The target is the tRNA-binding domain of the phenylalanine--tRNA ligase beta subunit from Thermotoga maritima.

Target sequence: FNVSGEIITARVIERFDHPASEKLIVCKVDTGKRIYTVITADKTVNEGDYVILALEGATLNNGLKIEPREFKGVISEGMLCSLEELGLEEKSDRVYRFPDPVELGVNVV

Starting nanobody, numbered sequentially along its chain: DVQLVESGGGLVQAGGSLRLSCAASGFTFSDSEMYWGRQAPGKGREWVSGINPSGSKTYYASSVKGRFTISRDNAKNTLYLQMNNLKPEDTALYYCATEDERPFNPNRTTEYWGQGTQVTVSS

The two are predicted to dock like this:
Amino acid sequence: FNVSGEIITARVIERFDHPASEKLIVCKVDTGKRIYTVITADKTVNEGDYVILALEGATLNNGLKIEPREFKGVISEGMLCSLEELGLEEKSDRVYRFPDPVELGVNVV
Amino acid sequence: DVQLVESGGGLVQAGGSLRLSCAASGFTFSDSEMYWGRQAPGKGREWVSGINPSGSKTYYASSVKGRFTISRDNAKNTLYLQMNNLKPEDTALYYCATEDERPFNPNRTTEYWGQGTQVTVSS
Repeated sequence: FNVSGEIITARVIERFDHPASEKLIVCKVDTGKRIYTVITADKTVNEGDYVILALEGATLNNGLKIEPREFKGVISEGMLCSLEELGLEEKSDRVYRFPDPVELGVNVV
Repeated sequence: DVQLVESGGGLVQAGGSLRLSCAASGFTFSDSEMYWGRQAPGKGREWVSGINPSGSKTYYASSVKGRFTISRDNAKNTLYLQMNNLKPEDTALYYCATEDERPFNPNRTTEYWGQGTQVTVSS
């Protein structure tokens, strides 16, 4: 179980289609201190969702390390996690969403 | 296996034109977003232009908008880039690219690109 770094609760406050891709969406994600731009291909993510945001320097399950990354002209500042990335499922099909509102900016690991 | 083979590069004077082609195989081309990128000497890769699967929507980096036109022929599994009014700054290795389909996390997507075709624009 090698999950470490800044992996925190956050809320999607805006989502819109990626300007150069039909597969990607751009989310504005609020951690209570800062709003980050984060890209996902999970079209079921919507405004108001409470999510798990991995920020630069986080290491997720299977050794994936999070860095800011450009996707077709837009920089993504982190990653919206599934339970798979947290080692809580073997395979996930979607971004994890909390069933009820949670405090923002809380490290989940 | 995904294969992307670029052609049509060469040496051209500033103000000139070139048409690049990319022959694609090993995946369902007509279902895939496609794009062109370029890499100038000593610089990182730069996204240049993209096109949706049907070809009905096209996208351009600001540095090439109005001069370059991306298109595709899904019957021939071929991607094109028409480059007009070329400038010395357009000198680069040009490559076509696509991504494998993955469920939801772009950070885990595999990007495929060809060997590239050299475009050199002289003054």

All structures and binding outcomes described here are computed predictions, not measurements.

## Mutant 1: Tyr59

Mutating binder tyrosine 59 to asparagine is predicted to be harmful. Tyr59, in CDR2, rests against the target's loop residues Pro19 and Ala20. The mutant has no reliable modelled pose, perhaps because a small amide cannot cover this nonpolar patch.

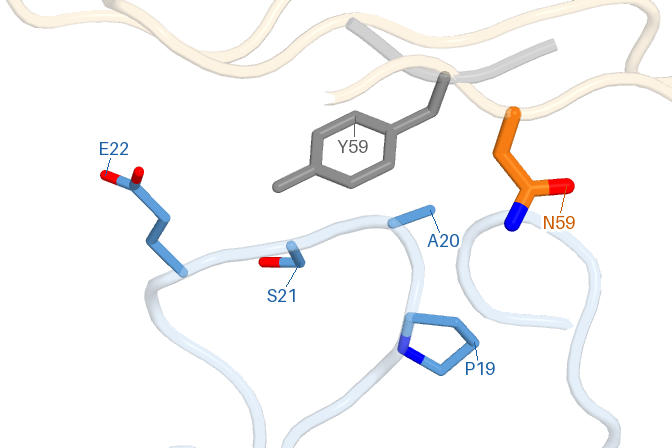
Tyrosine 59 to asparagine, with the old side chain gray, the new one orange and target Pro19, Ala20, Ser21 and Glu22 blue. Throughout, dashed lines are the polar contacts of just the one model drawn; a bond that most other predictions lack is treated as absent in the text.

## Mutant 2: Tyr59

Tyrosine 59 to methionine scores below the starting design. Again the binder cannot be placed with confidence. Methionine is nonpolar but flexible, so hydrophobicity alone seems insufficient against target Pro19 and Ala20.

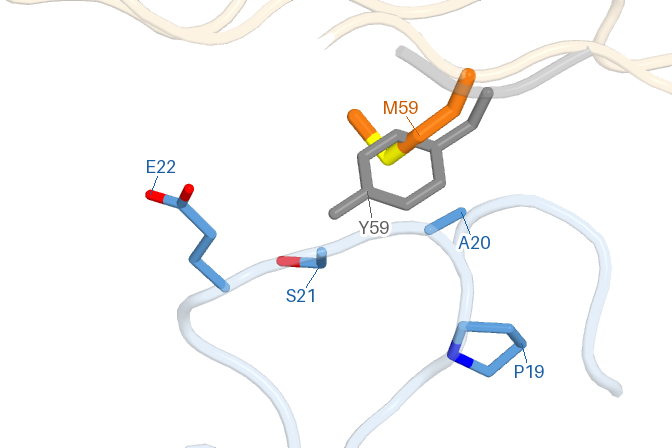
Tyrosine 59 to methionine, beside target Pro19 through Glu22.

## Mutant 3: Asp31 and Tyr59

Together, aspartate 31 to glutamate and tyrosine 59 to tryptophan are predicted to be harmless, but bring no gain and are not kept. Position 31, in CDR1, has no lasting target contact either way. Trp59 covers target Pro19 through Glu22 and hydrogen-bonds to the Pro19 backbone, suggesting that another aromatic ring can serve here.

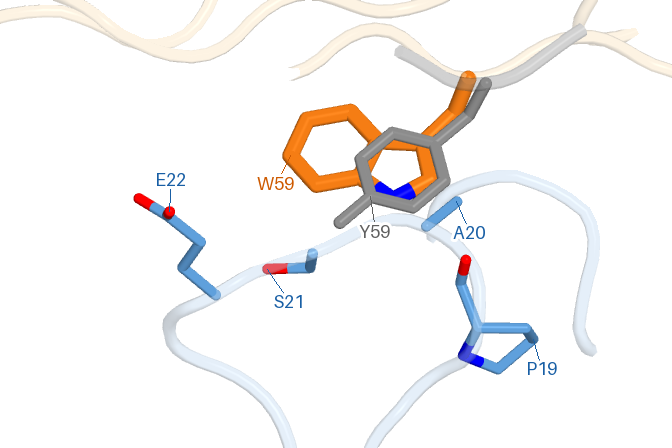
Tyrosine 59 to tryptophan, beside target Pro19 through Glu22.

## Mutant 4: Tyr59 and Asn107

Combining tyrosine 59 to threonine with asparagine 107 to isoleucine is predicted to destabilize the complex. Asn107, in CDR3, touches target Met79 and hydrogen-bonds through its own backbone to target Arg69. No dependable pose emerges for the mutant. Losing the ring at 59 could suffice, but the two effects cannot be separated.

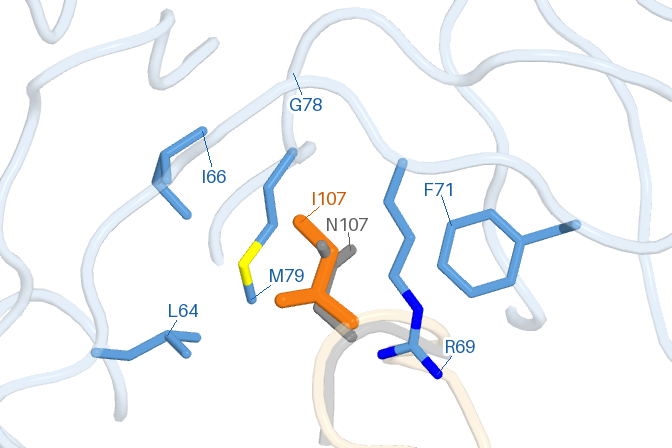
Asparagine 107 to isoleucine, with target Arg69, Phe71 and Met79.

## Mutant 5: Asn105

Asparagine 105 to tryptophan scores below the starting design. This CDR3 asparagine lies against target Met79. The much larger indole may not fit, though the mutant's pose is too uncertain to tell.

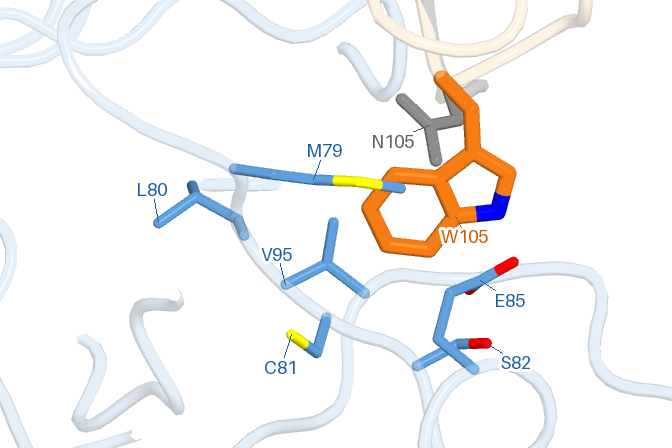
Asparagine 105 to tryptophan, with target Met79, Ser82 and Glu85.

## Mutant 6: Asn107

Asparagine 107 to tyrosine is predicted to stabilize the complex, and this becomes the best design so far. The backbone hydrogen bond to target Arg69 goes, but the ring reaches beyond Met79 to Arg69, Phe71, Ser76 and Gly78. Tyrosine also hydrogen-bonds to the target's Ser76 side chain and the backbone of Ser76 and Gly78. A broad ring with a polar tip appears well suited to this mixed surface.

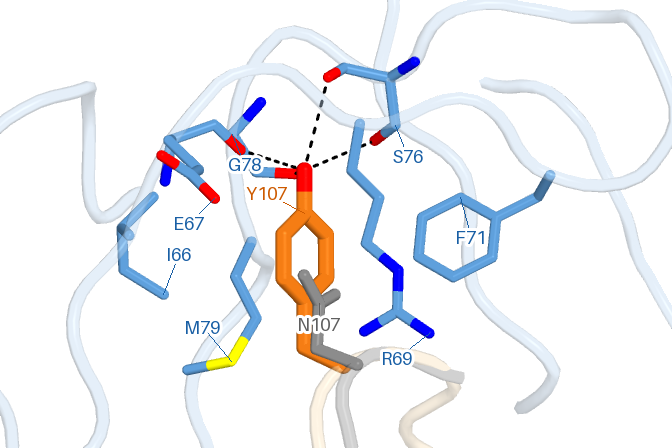
Asparagine 107 to tyrosine, with target Arg69, Phe71, Ser76, Gly78 and Met79.

## Mutant 7: Tyr107

Changing tyrosine 107 to valine is predicted to be harmful, so tyrosine stays. Valine touches only target Leu64. Short and without a hydroxyl, it replaces neither the ring's packing nor its hydrogen bonds.

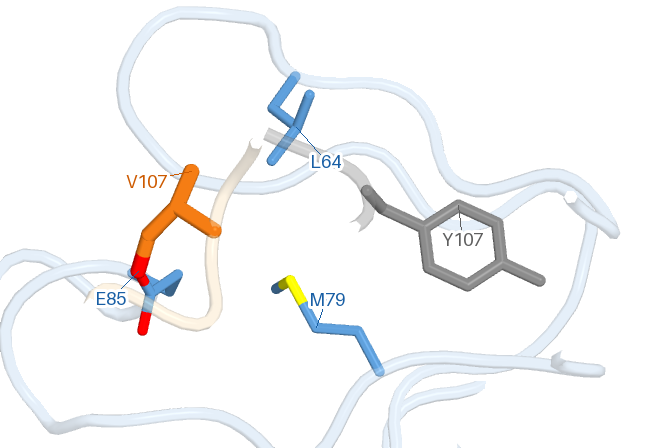
Tyrosine 107 to valine, with the old binder laid onto the new pose near target Leu64, Met79 and Glu85.

## Mutant 8: Pro106

Proline 106 to lysine scores below the best design so far. This CDR3 proline nestles among target Leu24, Ile39, Thr40 and Phe71. Lysine retains only Leu24 and Phe71, and binder Tyr107 loses its packing and side-chain hydrogen bond with target Ser76. Despite new contacts nearby, a flexible, charged residue probably suits this largely nonpolar site poorly.

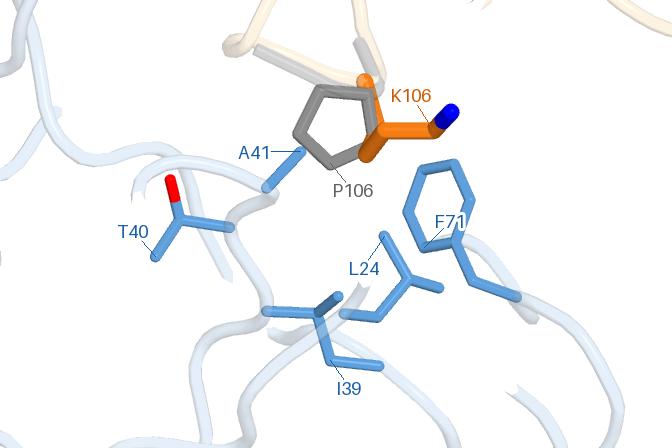
Proline 106 to lysine, with target Leu24, Ile39, Thr40 and Phe71.

## Mutant 9: Tyr59

Tyrosine 59 to aspartate is predicted to destabilize the complex severely. The binder has no well-defined placement. A likely reason is that aspartate both removes the ring and brings a charge to the target's nonpolar Pro19 and Ala20, not far from acidic Glu22.

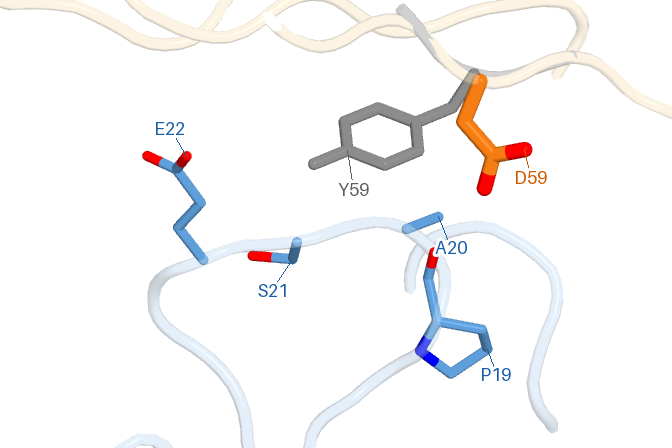
Tyrosine 59 to aspartate, laid onto the earlier design's pose beside target Pro19 through Glu22.

## Mutant 10: Thr109

The mutation of threonine 109 to tryptophan is predicted to be helpful and is carried forward. Threonine at this CDR3 position makes no consistent target contact, whereas the indole reaches target Leu24, plausibly burying more nonpolar surface. Elsewhere, binder Glu101 gains a salt bridge to target Lys72, while Tyr107 gives up its hydrogen bond to the target's Ser76 side chain.

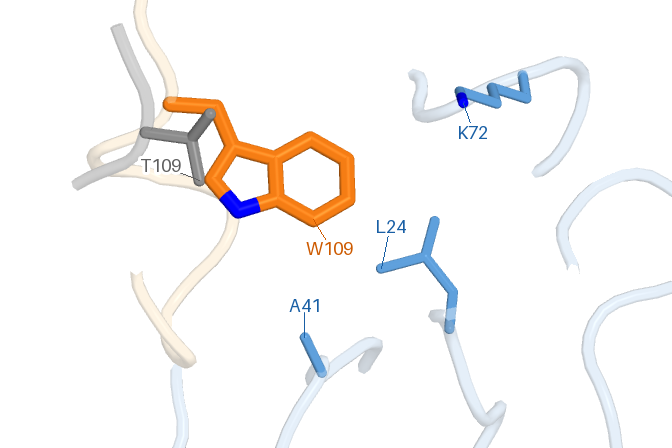
Threonine 109 to tryptophan, with target Leu24, Ala41 and Lys72.

## Mutant 11: Tyr59 and Tyr107

With tyrosine 59 to leucine and tyrosine 107 to proline, the mutant scores far below the best design so far. Leu59 keeps target Ala20 but loses Pro19. Pro107 touches only target Met79, surrendering tyrosine's broad packing and its hydrogen bonds to the backbone of Glu67, Ser76 and Gly78. Binder Phe104 also loses its backbone hydrogen bond to target Thr40. Both mutations probably contribute.

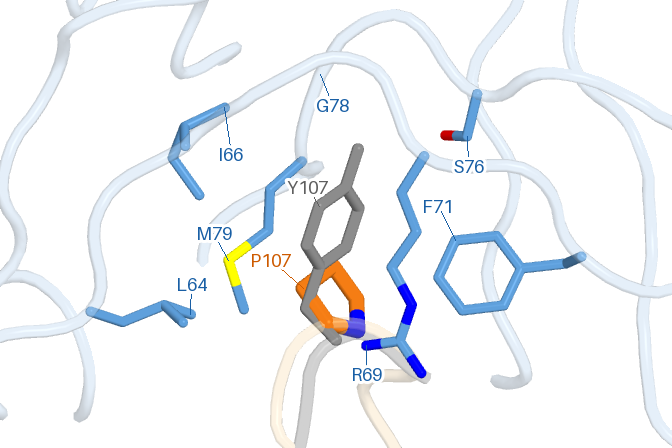
Tyrosine 107 to proline, with target Ile66, Arg69, Phe71, Ser76 and Met79.

## Mutant 12: Glu101 and Trp109

Glutamate 101 to leucine, paired with tryptophan 109 to serine, is predicted to be harmful. Leu101, in CDR3, still touches target Lys23 but cannot form glutamate's salt bridges to Lys23 and Lys72. Ser109 no longer reaches target Leu24. Either loss could explain the result.

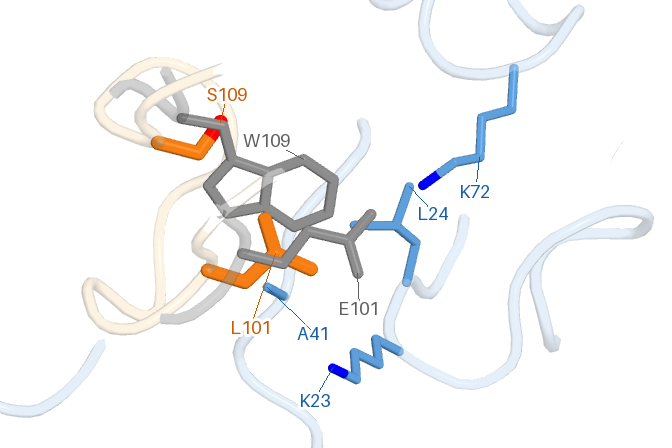
Glutamate 101 to leucine and tryptophan 109 to serine, with target Lys23, Leu24, Ala41 and Lys72.

## Mutant 13: Glu99 and Pro103

A mutant carrying glutamate 99 to aspartate and proline 103 to serine scores above the best design so far, and both CDR3 mutations are kept. Glu99 only grazes target Arg69 and Lys72, while the shorter aspartate forms a salt bridge with Lys72. Position 103 just brushes target Ala41 before and after. The salt bridge is a plausible cause, but neither mutation is tested alone.

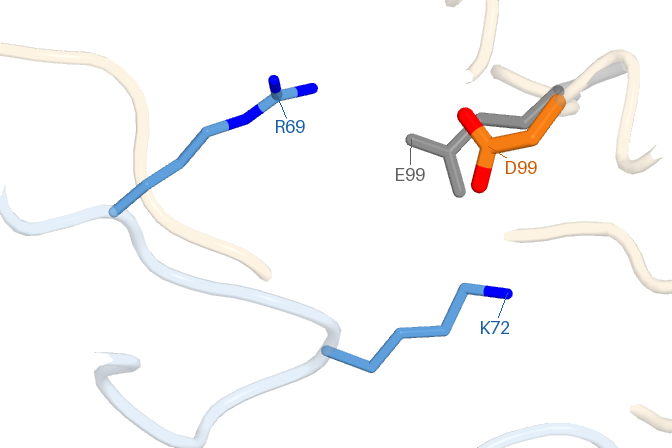
Glutamate 99 to aspartate, with target Arg69 and Lys72.

## Mutant 14: Tyr107

Tyrosine 107 to serine is predicted to destabilize the complex. Serine makes only a backbone hydrogen bond to target Arg69, and binder Glu101 loses its salt bridge to target Lys72. A hydroxyl apparently needs the ring to carry it as far as the target's Ser76 and Gly78.

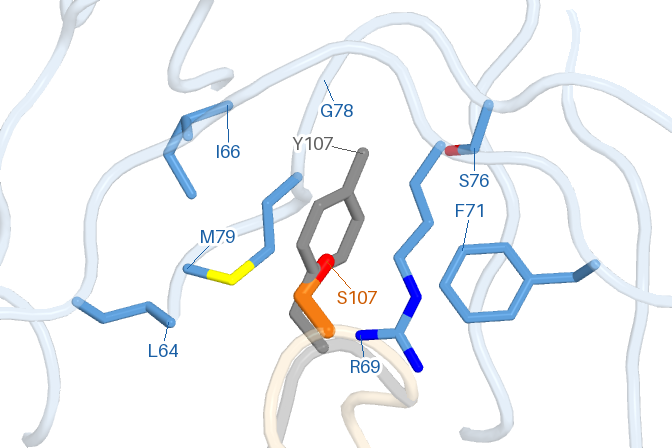
Tyrosine 107 to serine, with target Arg69, Phe71, Ser76 and Gly78.

## Mutant 15: Ser32

Serine 32 to histidine scores about level with the best design so far and is not adopted. Neither side chain at this CDR1 position engages the target consistently, which fits the lack of change.

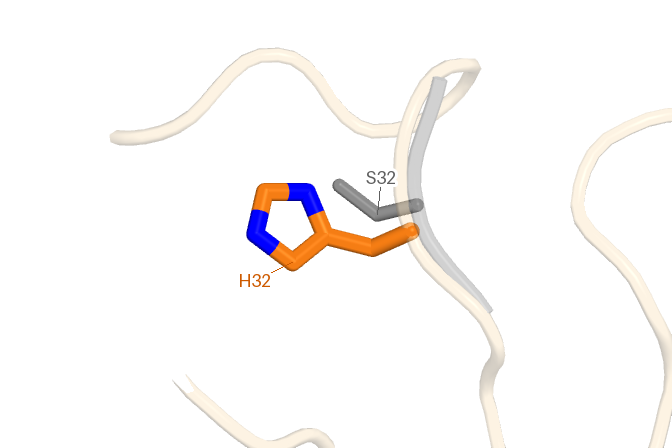
Serine 32 to histidine, with no target residue close enough to draw.

## Mutant 16: Asn105 and Arg108

Asparagine 105 to serine plus arginine 108 to glycine is predicted to be harmless, and the best design so far stays unchanged. Ser105 still touches target Met79, but target Glu85 loses its hydrogen bond from Asn105 and its salt bridge with Arg108, also in CDR3. New packing of binder Phe104 against target Met79 and Glu85 may compensate.

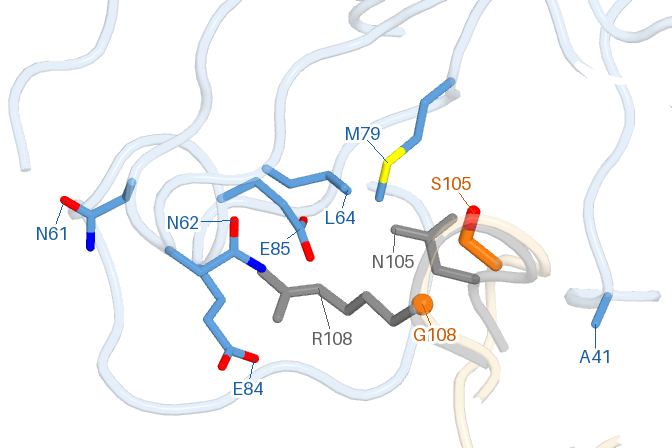
Asparagine 105 to serine and arginine 108 to glycine, with target Leu64, Met79, Glu84 and Glu85.

## Mutant 17: Ser32 and Arg102

Serine 32 to histidine and arginine 102 to serine are jointly predicted to be helpful, and both are retained. Neither position holds a target contact before or after. Since histidine alone makes no difference, the gain probably involves Ser102 in CDR3, by itself or with His32. Binder Glu33 now leans on target Lys23 and Tyr107 regains its hydrogen bond to target Ser76, while Glu101 loses its bridge to target Lys72. These indirect shifts do not clearly explain the gain.

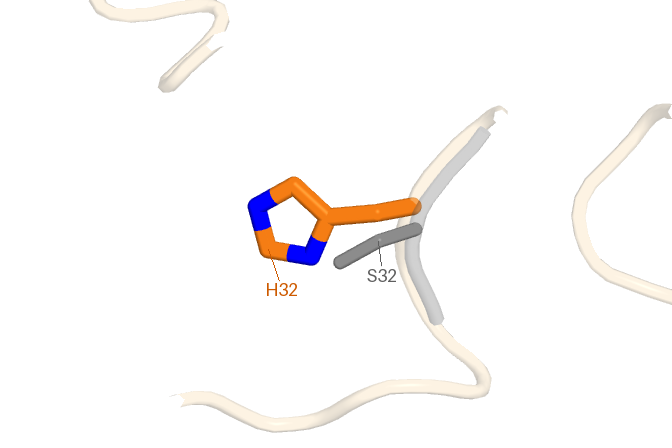
Serine 32 to histidine, with no target residue within drawing range.

## Mutant 18: Arg108

Arginine 108 to proline scores below the best design so far. The salt bridge to target Glu85 disappears and proline merely skims target Leu64, although binder Lys57 and Tyr107 gain contacts. Glycine also loses that bridge in mutant 16, without harm, so proline's constraint on the backbone may be the real cost.

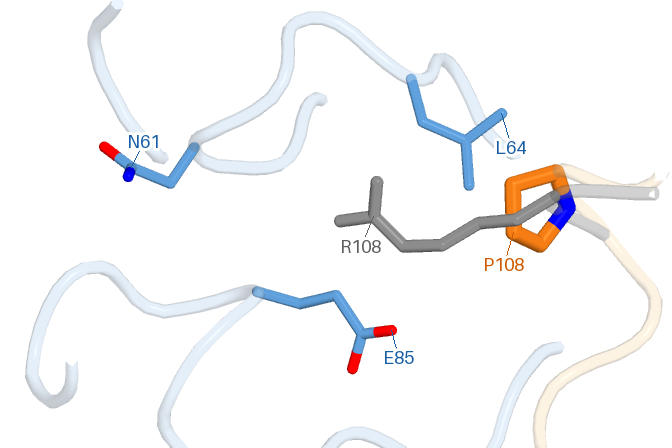
Arginine 108 to proline, with target Asn61, Leu64 and Glu85.

## What the predictions favor

The best design overall is mutant 17, which scores far above the start and has a confidently predicted interface. It carries His32, Asp99, Ser102, Ser103, Tyr107 and Trp109.

Final sequence: DVQLVESGGGLVQAGGSLRLSCAASGFTFSDHEMYWGRQAPGKGREWVSGINPSGSKTYYASSVKGRFTISRDNAKNTLYLQMNNLKPEDTALYYCATDDESSFNPYRWTEYWGQGTQVTVSS

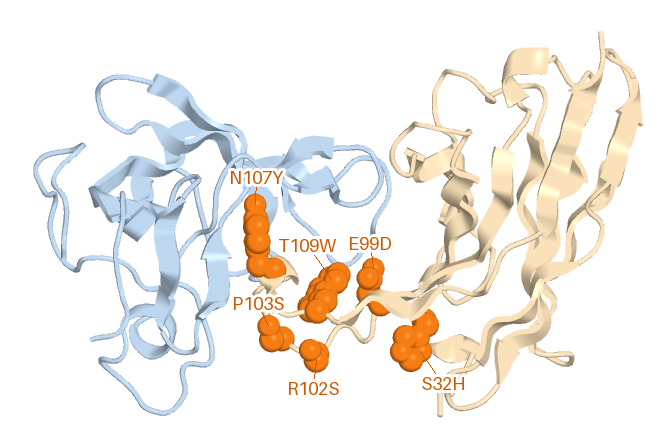
The whole final complex, with the target pale blue, the binder pale orange and side chains that differ from the start as orange spheres.

The predictions favor an aromatic ring, tyrosine or tryptophan, at binder position 59 over target Pro19 and Ala20. In CDR3 they favor proline at 106 against target Leu24, Ile39 and Phe71, tyrosine at 107 for both packing and hydrogen bonds, and tryptophan at 109 against target Leu24 and Ala41. Binder Phe104, never mutated, hydrogen-bonds through its backbone to target Thr40, Ala41 and Asp42.

Acidic side chains appear to suit the target's lysines: binder Glu33 pairs with Lys72 and Glu101 with Lys23. Asp99 is favored together with Ser103, though its salt bridge is not among the final contacts, and Ser102 together with His32.

The predictions disfavor nonaromatic residues at 59, especially aspartate, small replacements for Tyr107, lysine at 106, tryptophan at 105 and proline at 108.